# Side-chain edits in a nanobody designed against a LuxR-family regulator

The target is a LuxR-family transcriptional regulator from Cellulomonas fimi, or possibly one domain of it: MSMLETRETAGTVTEALTRRERVVLGELAEDVTLEEIATRLFVTRNTVKSQVRSVYRKIGVSTRAEAVAWAVAHGIR

The starting binder is a nanobody of 123 residues: QVQLVESGGGLVQAGGSLRLSCAASGSISSDSEPGWYRQAPGKERELVAAIDSDGELYYADSVKGRFTISRDNAKNTVYLQMNSLKPEDTAVYYCNFMEEDEGDEYVDYTSYWGKGTPVTVSS

Predicted complex (target, then binder):
Amino acid sequence: MSMLETRETAGTVTEALTRRERVVLGELAEDVTLEEIATRLFVTRNTVKSQVRSVYRKIGVSTRAEAVAWAVAHGIR
Amino acid sequence: QVQLVESGGGLVQAGGSLRLSCAASGSISSDSEPGWYRQAPGKERELVAAIDSDGELYYADSVKGRFTISRDNAKNTVYLQMNSLKPEDTAVYYCNFMEEDEGDEYVDYTSYWGKGTPVTVSS
Repeated sequence: MSMLETRETAGTVTEALTRRERVVLGELAEDVTLEEIATRLFVTRNTVKSQVRSVYRKIGVSTRAEAVAWAVAHGIR
Repeated sequence: QVQLVESGGGLVQAGGSLRLSCAASGSISSDSEPGWYRQAPGKERELVAAIDSDGELYYADSVKGRFTISRDNAKNTVYLQMNSLKPEDTAVYYCNFMEEDEGDEYVDYTSYWGKGTPVTVSS
């Protein structure tokens, strides 16, 4: 069951994600490492890791594959 | 095998308090990240509160200022102090521990879930 059960609230789960978290989630859909994401976003690998962890908790997943599936299902990327 | 045992749920009047406890088996890493989720009938499970491996705290907007998550690493136990309870807080509460899997390129976690403890807040 997705955390986004309705779109009438104009992306309620998207509002729970910060701007940086939404960007990081979009990057996870590509086959890139955390270090590569960090380079692209001009942040440290630890910052990316922290953002990924926060995204996973907020959308209720624990793996990258699940996060990517969630993003696709919800039109992110 | 990791086992999580929740306790402390029950029936409480609106405005009241409950303290949930979740004891993890001794096989869980001290670096694991605990959290509390809740699921009301007919709704999706939602994150309520969490502690990351750096000790930073997260709370859902709906519980900020009323709920406090804490952890006792010596006992492998996480707590949720719930104050000023409202009927909207009625749900089954699940504790969760997330352990980071090994890997240099990706971050995946293994999640362990409790069986849940029901909380009913009467008006």

The site combines a basic helical face, carrying target K49, R53, R57 and K58 alongside Y56, with two loop regions, target E30 to T33 and G60 to T63. In the starting model, the binder's CDR1, CDR2 and framework meet the helix, while CDR3 reaches across it to both loops. Residues are numbered sequentially along each chain, without an antibody scheme, and every edit is made in the binder. All structures and binding effects here are computed, and experiments would be needed to confirm them.

## Trial 1: A50→W and Y106→Q

The variant with A50→W and Y106→Q is predicted to gain affinity over the starting design. In CDR2, tryptophan keeps alanine's contact with target R57 and offers a broad ring, a good general partner for arginine. In CDR3, glutamine gives up tyrosine's contact with target R64. The two effects cannot be separated here. This variant becomes the parent, the best design so far and the base for further edits.

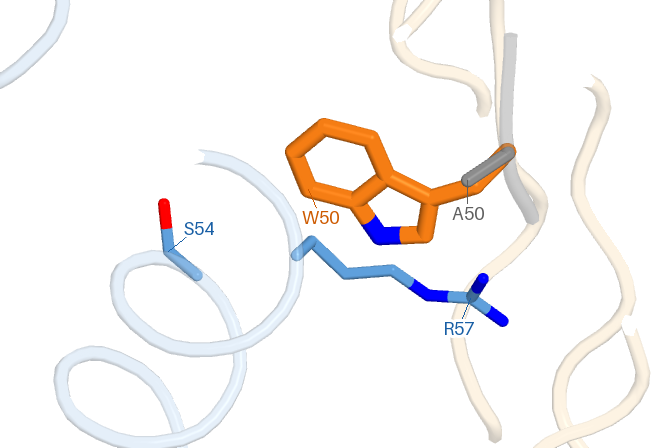
A50→W beside target S54 and R57, with the old side chain gray, the new one orange and target residues blue. In every panel, a dashed line is a polar contact in that particular model; the text follows the consensus of the predictions, so the two can differ.

## Trial 2: Q106→Y

Once Q106→Y is made, the modelled interaction is strengthened. Glutamine has no lasting partner, whereas the restored tyrosine lies along target D31, V32 and T33, and binder E105 gains a backbone hydrogen bond with target L34. The ring probably helps seat CDR3 against this loop. The new parent differs from the start only by A50→W, which shows that the tryptophan is favorable on its own.

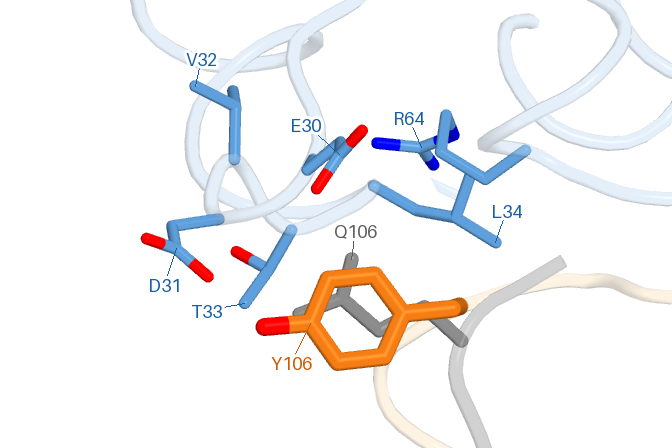
Q106→Y with target E30 to L34 and R64.

## Trial 3: E33→Q and E105→Y

E33→Q and E105→Y, applied to this parent, are expected to yield a far looser binder. In CDR1, neutral glutamine retains a backbone hydrogen bond to target R57 but loses the salt bridge with target R53. Binder Y105 adds contacts with target D31, V32 and R64 while dropping the backbone bond to target L34. Removing two acids from a binder facing a basic surface plausibly outweighs the additions. The parent stays.

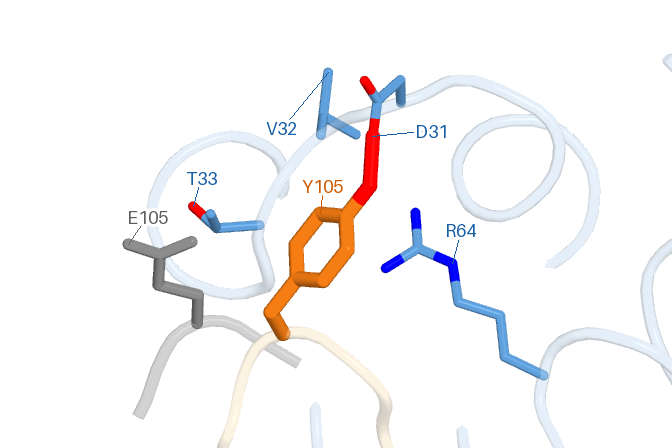
E105→Y with target D31, V32, T33 and R64.

## Trial 4: V107→L and S111→A

For V107→L with S111→A, both in CDR3, the prediction is a probable improvement. Leucine keeps valine's contacts with target L34, K49 and V52, reaches target R53 and regains a backbone hydrogen bond to target Y56. Binder residue 111 only grazes target S62 in either form. Fuller occupation of a largely nonpolar patch is a reasonable explanation, although the leucine is not tested alone. Both edits enter the parent.

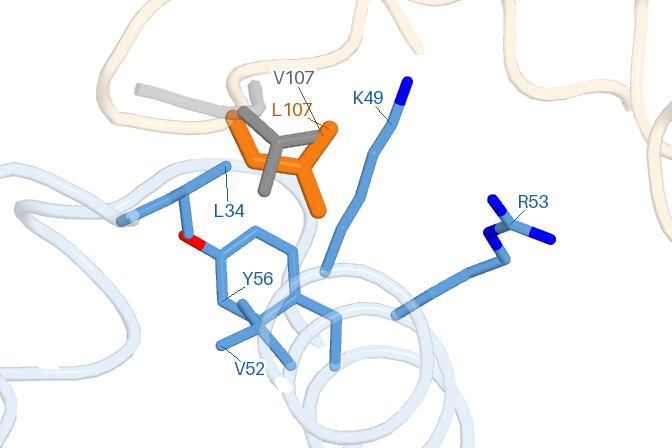
V107→L among target L34, K49, V52, R53 and Y56.

## Trial 5: E56→S and D101→L

If E56→S and D101→L are made, the binder is predicted to bind about equally well. Neither position, in CDR2 and CDR3 respectively, holds a persistent target contact before or after. These acids appear to lie outside the working interface, and the parent is kept.

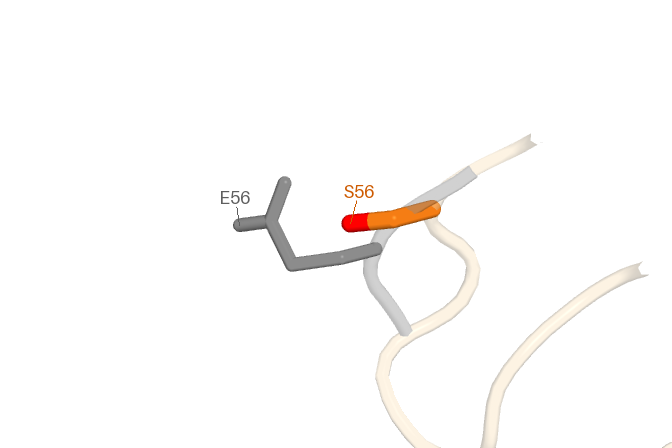
E56→S, with no target residue near enough to draw.

## Trial 6: Y106→F and L107→V

The variant with Y106→F and L107→V is computed to lose affinity. Phenylalanine still covers target D31 to T33 and R64, but the backbone hydrogen bonds from this position to target Y56 and R64 disappear. Valine retains target L34 and K49 while losing V52, R53 and Y56. The smaller pair seems to seat CDR3 less fully, and neither edit is kept.

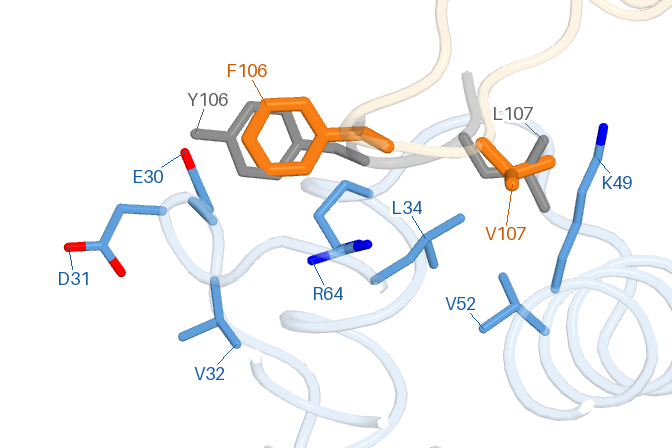
Y106→F and L107→V with target residues including D31, V32, L34, K49 and R64.

## Trial 7: E33→P and D52→N

Once E33→P and D52→N are made, the predicted interaction is severely undermined. In the parent, both acids form salt bridges with target R53. Afterwards, proline merely brushes target R57, without glutamate's backbone hydrogen bond, and asparagine hardly reaches target R53. Losing both charged partners is a likely cause, though proline may also distort CDR1. The parent is unchanged.

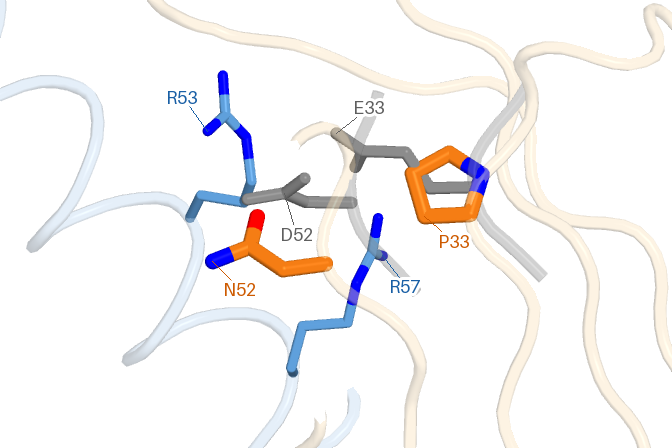
E33→P and D52→N with target R53 and R57.

## Trial 8: W50→L and Y109→W

W50→L and Y109→W together yield a much looser binder in the model. Binder L50 still touches target R57 but no longer R53. In CDR3, W109 preserves tyrosine's contacts with target Y56 and S62 and adds R53, while the salt bridge from binder E33 shifts from target R53 to R57. The loss may reflect the missing ring at position 50, crowding at 109, or both. Neither edit is carried forward.

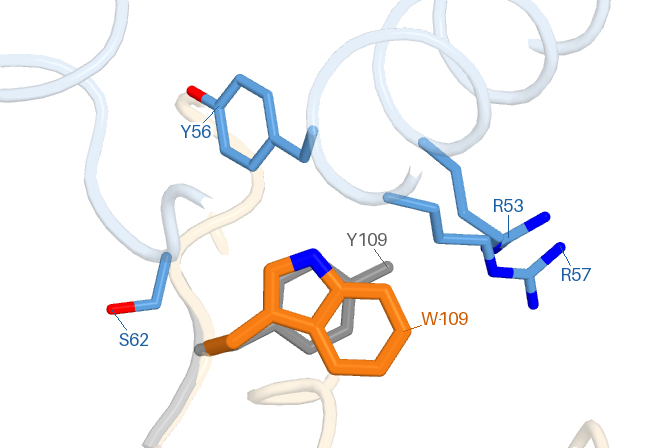
Y109→W with target R53, Y56, R57 and S62.

## Trial 9: E56→S

For E56→S alone, the computed effect is a probable wash. Neither glutamate nor serine engages the target steadily, which supports the view that this CDR2 charge is dispensable. The parent retains its glutamate.

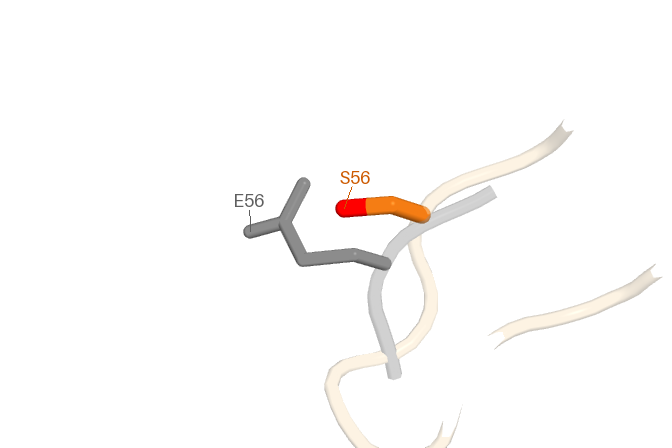
E56→S, with no target residue within drawing range.

## Trial 10: D101→L

If D101→L is made alone, the binder is expected to bind about as well as the parent. The position forms no stable contact in either form, and contacts elsewhere are unchanged. The neutral result of trial 5 therefore seems to hide no opposing effects. The edit is not adopted.

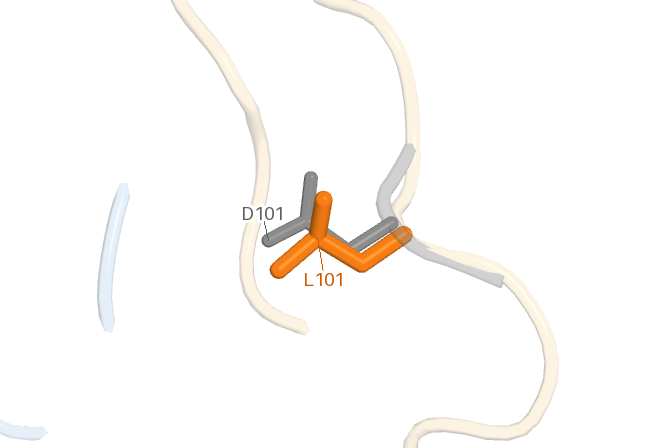
D101→L, with no target residue close enough to show.

## Trial 11: Y106→L and D108→I

The variant with Y106→L and D108→I is predicted to lose affinity. Leucine stays against target T33 and R64 but loses D31, V32 and the bond to Y56. Binder D108 rests on target T63 and hydrogen-bonds to the backbone of target R64, whereas isoleucine cannot make that side-chain bond and only skims target S62 and T63. Either loss could loosen CDR3, and the parent stands.

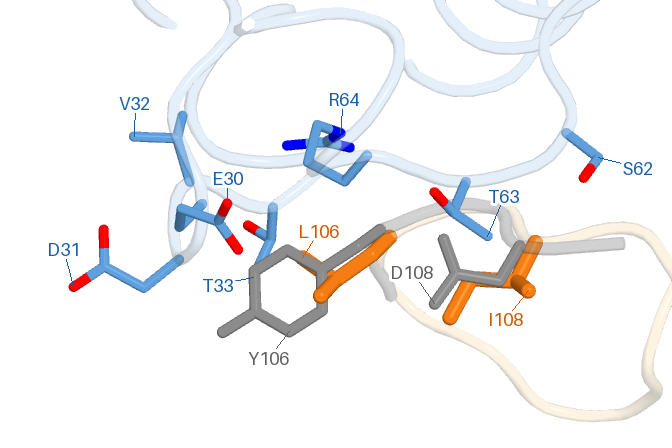
Y106→L and D108→I with target E30 to T33 and S62 to R64.

## Trial 12: G35→Y

Once G35→Y is made in CDR1, the modelled interaction is greatly weakened. Glycine scarcely meets target R57, while tyrosine both leans on it and hydrogen-bonds to it. However, binder E33 and Y37 lose their hydrogen bonds to that arginine, and binder W50 loses target R53. The large ring probably disrupts an arrangement worth more than its own contacts. Glycine is retained.

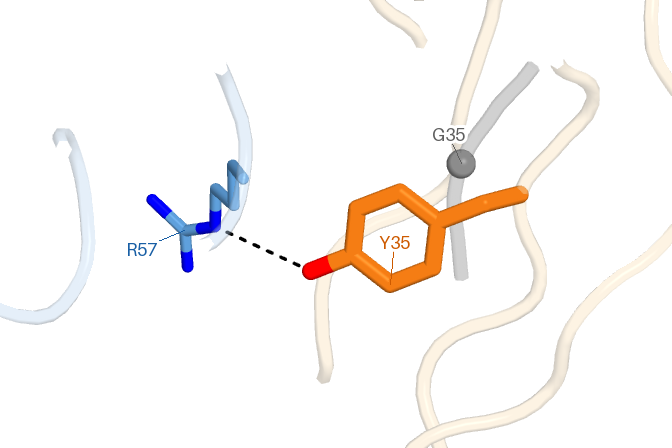
G35→Y beside target R57.

## Trial 13: D108→L

D108→L, applied to the parent, is predicted to yield a looser binder. Leucine maintains contact with target T63 but forfeits the hydrogen bond to the backbone of target R64. Together with trial 11, this suggests that the position needs a hydrogen-bond acceptor, for which nonpolar contact is no substitute. Aspartate stays.

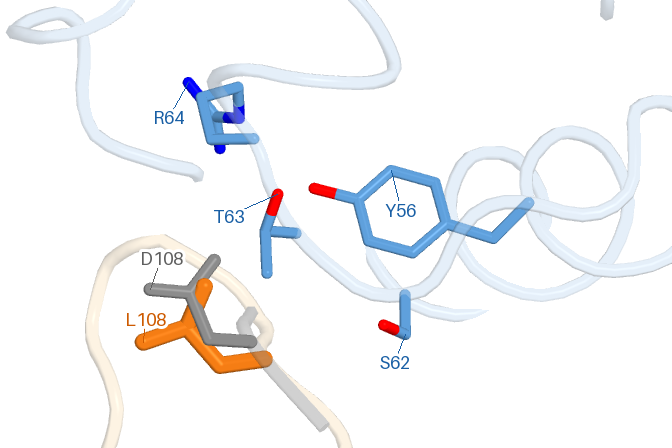
D108→L with target Y56, S62, T63 and R64.

## Trial 14: Y106→L and L107→V

For Y106→L with L107→V, the prediction is a probable impairment, and a large one. Binder L106 has no lasting contact, V107 loses target K49 and R53, and binder E105 loses its backbone bond with target L34. This variant differs from the less impaired one of trial 6 only in having leucine for phenylalanine, which points to the value of a ring at position 106. The parent is kept.

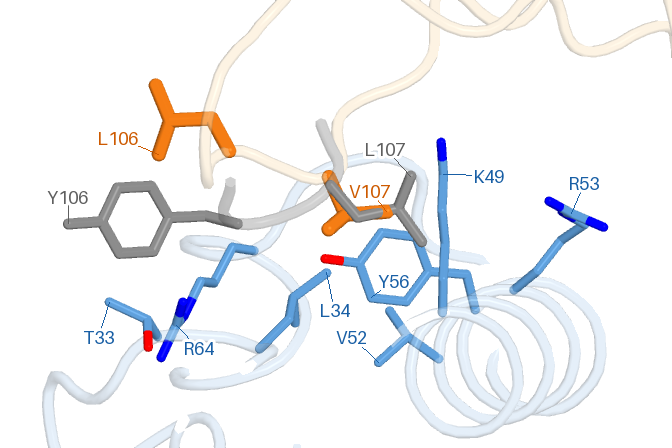
Y106→L and L107→V with target T33, L34, K49, V52, R53, Y56 and R64.

## Trial 15: G35→A and Y109→L

If G35→A and Y109→L are made, the binder is expected to bind worse. Leucine reproduces tyrosine's contacts with target Y56 and S62. Alanine meets target R57 more closely than glycine does, and binder W50 again loses target R53. The resemblance to trial 12 suggests crowding at position 35, but the edits are not separated. Both are set aside.

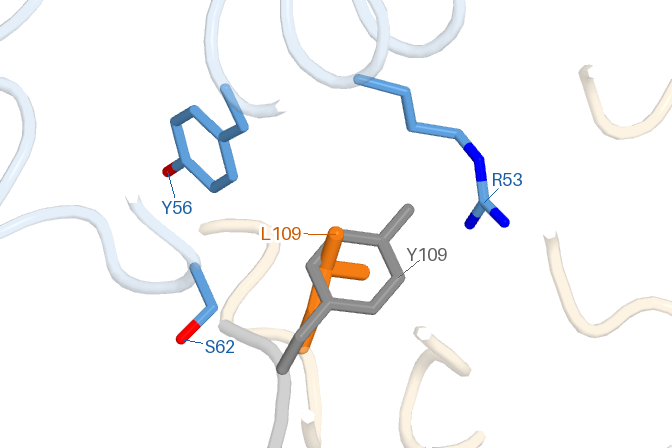
Y109→L with target R53, Y56 and S62.

## Trial 16: D52→N and Y109→G

The variant with D52→N and Y109→G is predicted to gain affinity. Asparagine loses the salt bridge to target R53, and glycine gives up target Y56 while keeping the backbone hydrogen bond with target S62. These losses do not explain the gain. Elsewhere, binder E33 adds a salt bridge to target R57, and framework Y37 and E44 reach target G60 and H74, respectively. The interface may settle differently with less bulk, though neither edit can be credited alone. Both are kept.

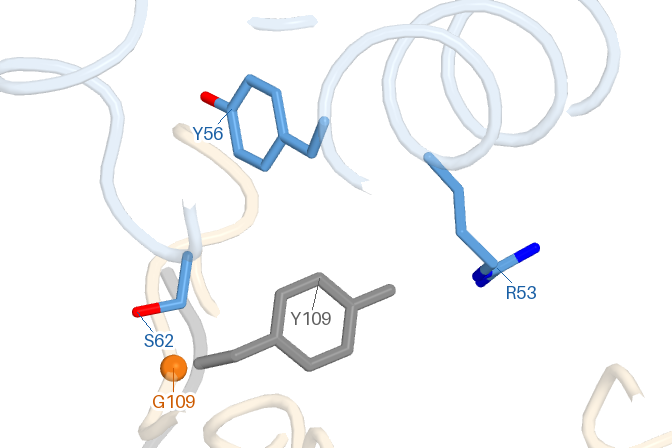
Y109→G with target R53, Y56 and S62.

## The resulting design

The best design comes from trial 16 and carries A50→W, D52→N, V107→L, Y109→G and S111→A. It is predicted to bind far better than the start, and its interface is modelled with confidence.

Its sequence is: QVQLVESGGGLVQAGGSLRLSCAASGSISSDSEPGWYRQAPGKERELVAWINSDGELYYADSVKGRFTISRDNAKNTVYLQMNSLKPEDTAVYYCNFMEEDEGDEYLDGTAYWGKGTPVTVSS

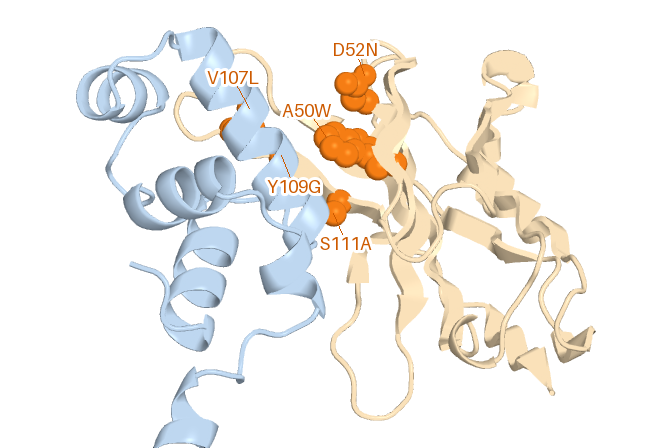
The final complex, with the target pale blue, the binder pale orange and side chains that differ from the start as orange spheres.

## What the target asks of a binder

The predictions favor a CDR3 whose residues 105 to 109 span the helix and both loops. They prefer an aromatic ring at binder position 106, with tyrosine lying along target D31 to T33; leucine at 107, near target V52 and Y56; and aspartate at 108, bonding to the backbone of target R64. Position 109 holds target S62 through its backbone with every residue tried, and glycine suffices in the best design.

Around target R53 and R57, the predictions favor tryptophan at binder position 50, glycine at 35 and well-placed acids. In the final model, binder E33 and E100 pair with both arginines, and binder E105 with target R45. The binder's charges at 56 and 101 appear dispensable, as does that at 52 when glycine occupies 109.

The changes to avoid are bulk at binder position 35, aliphatic residues at 108, shrinking 106 and 107 together, and removing E33 along with another interface acid. Leucine at 50 combined with tryptophan at 109 is also strongly disfavored.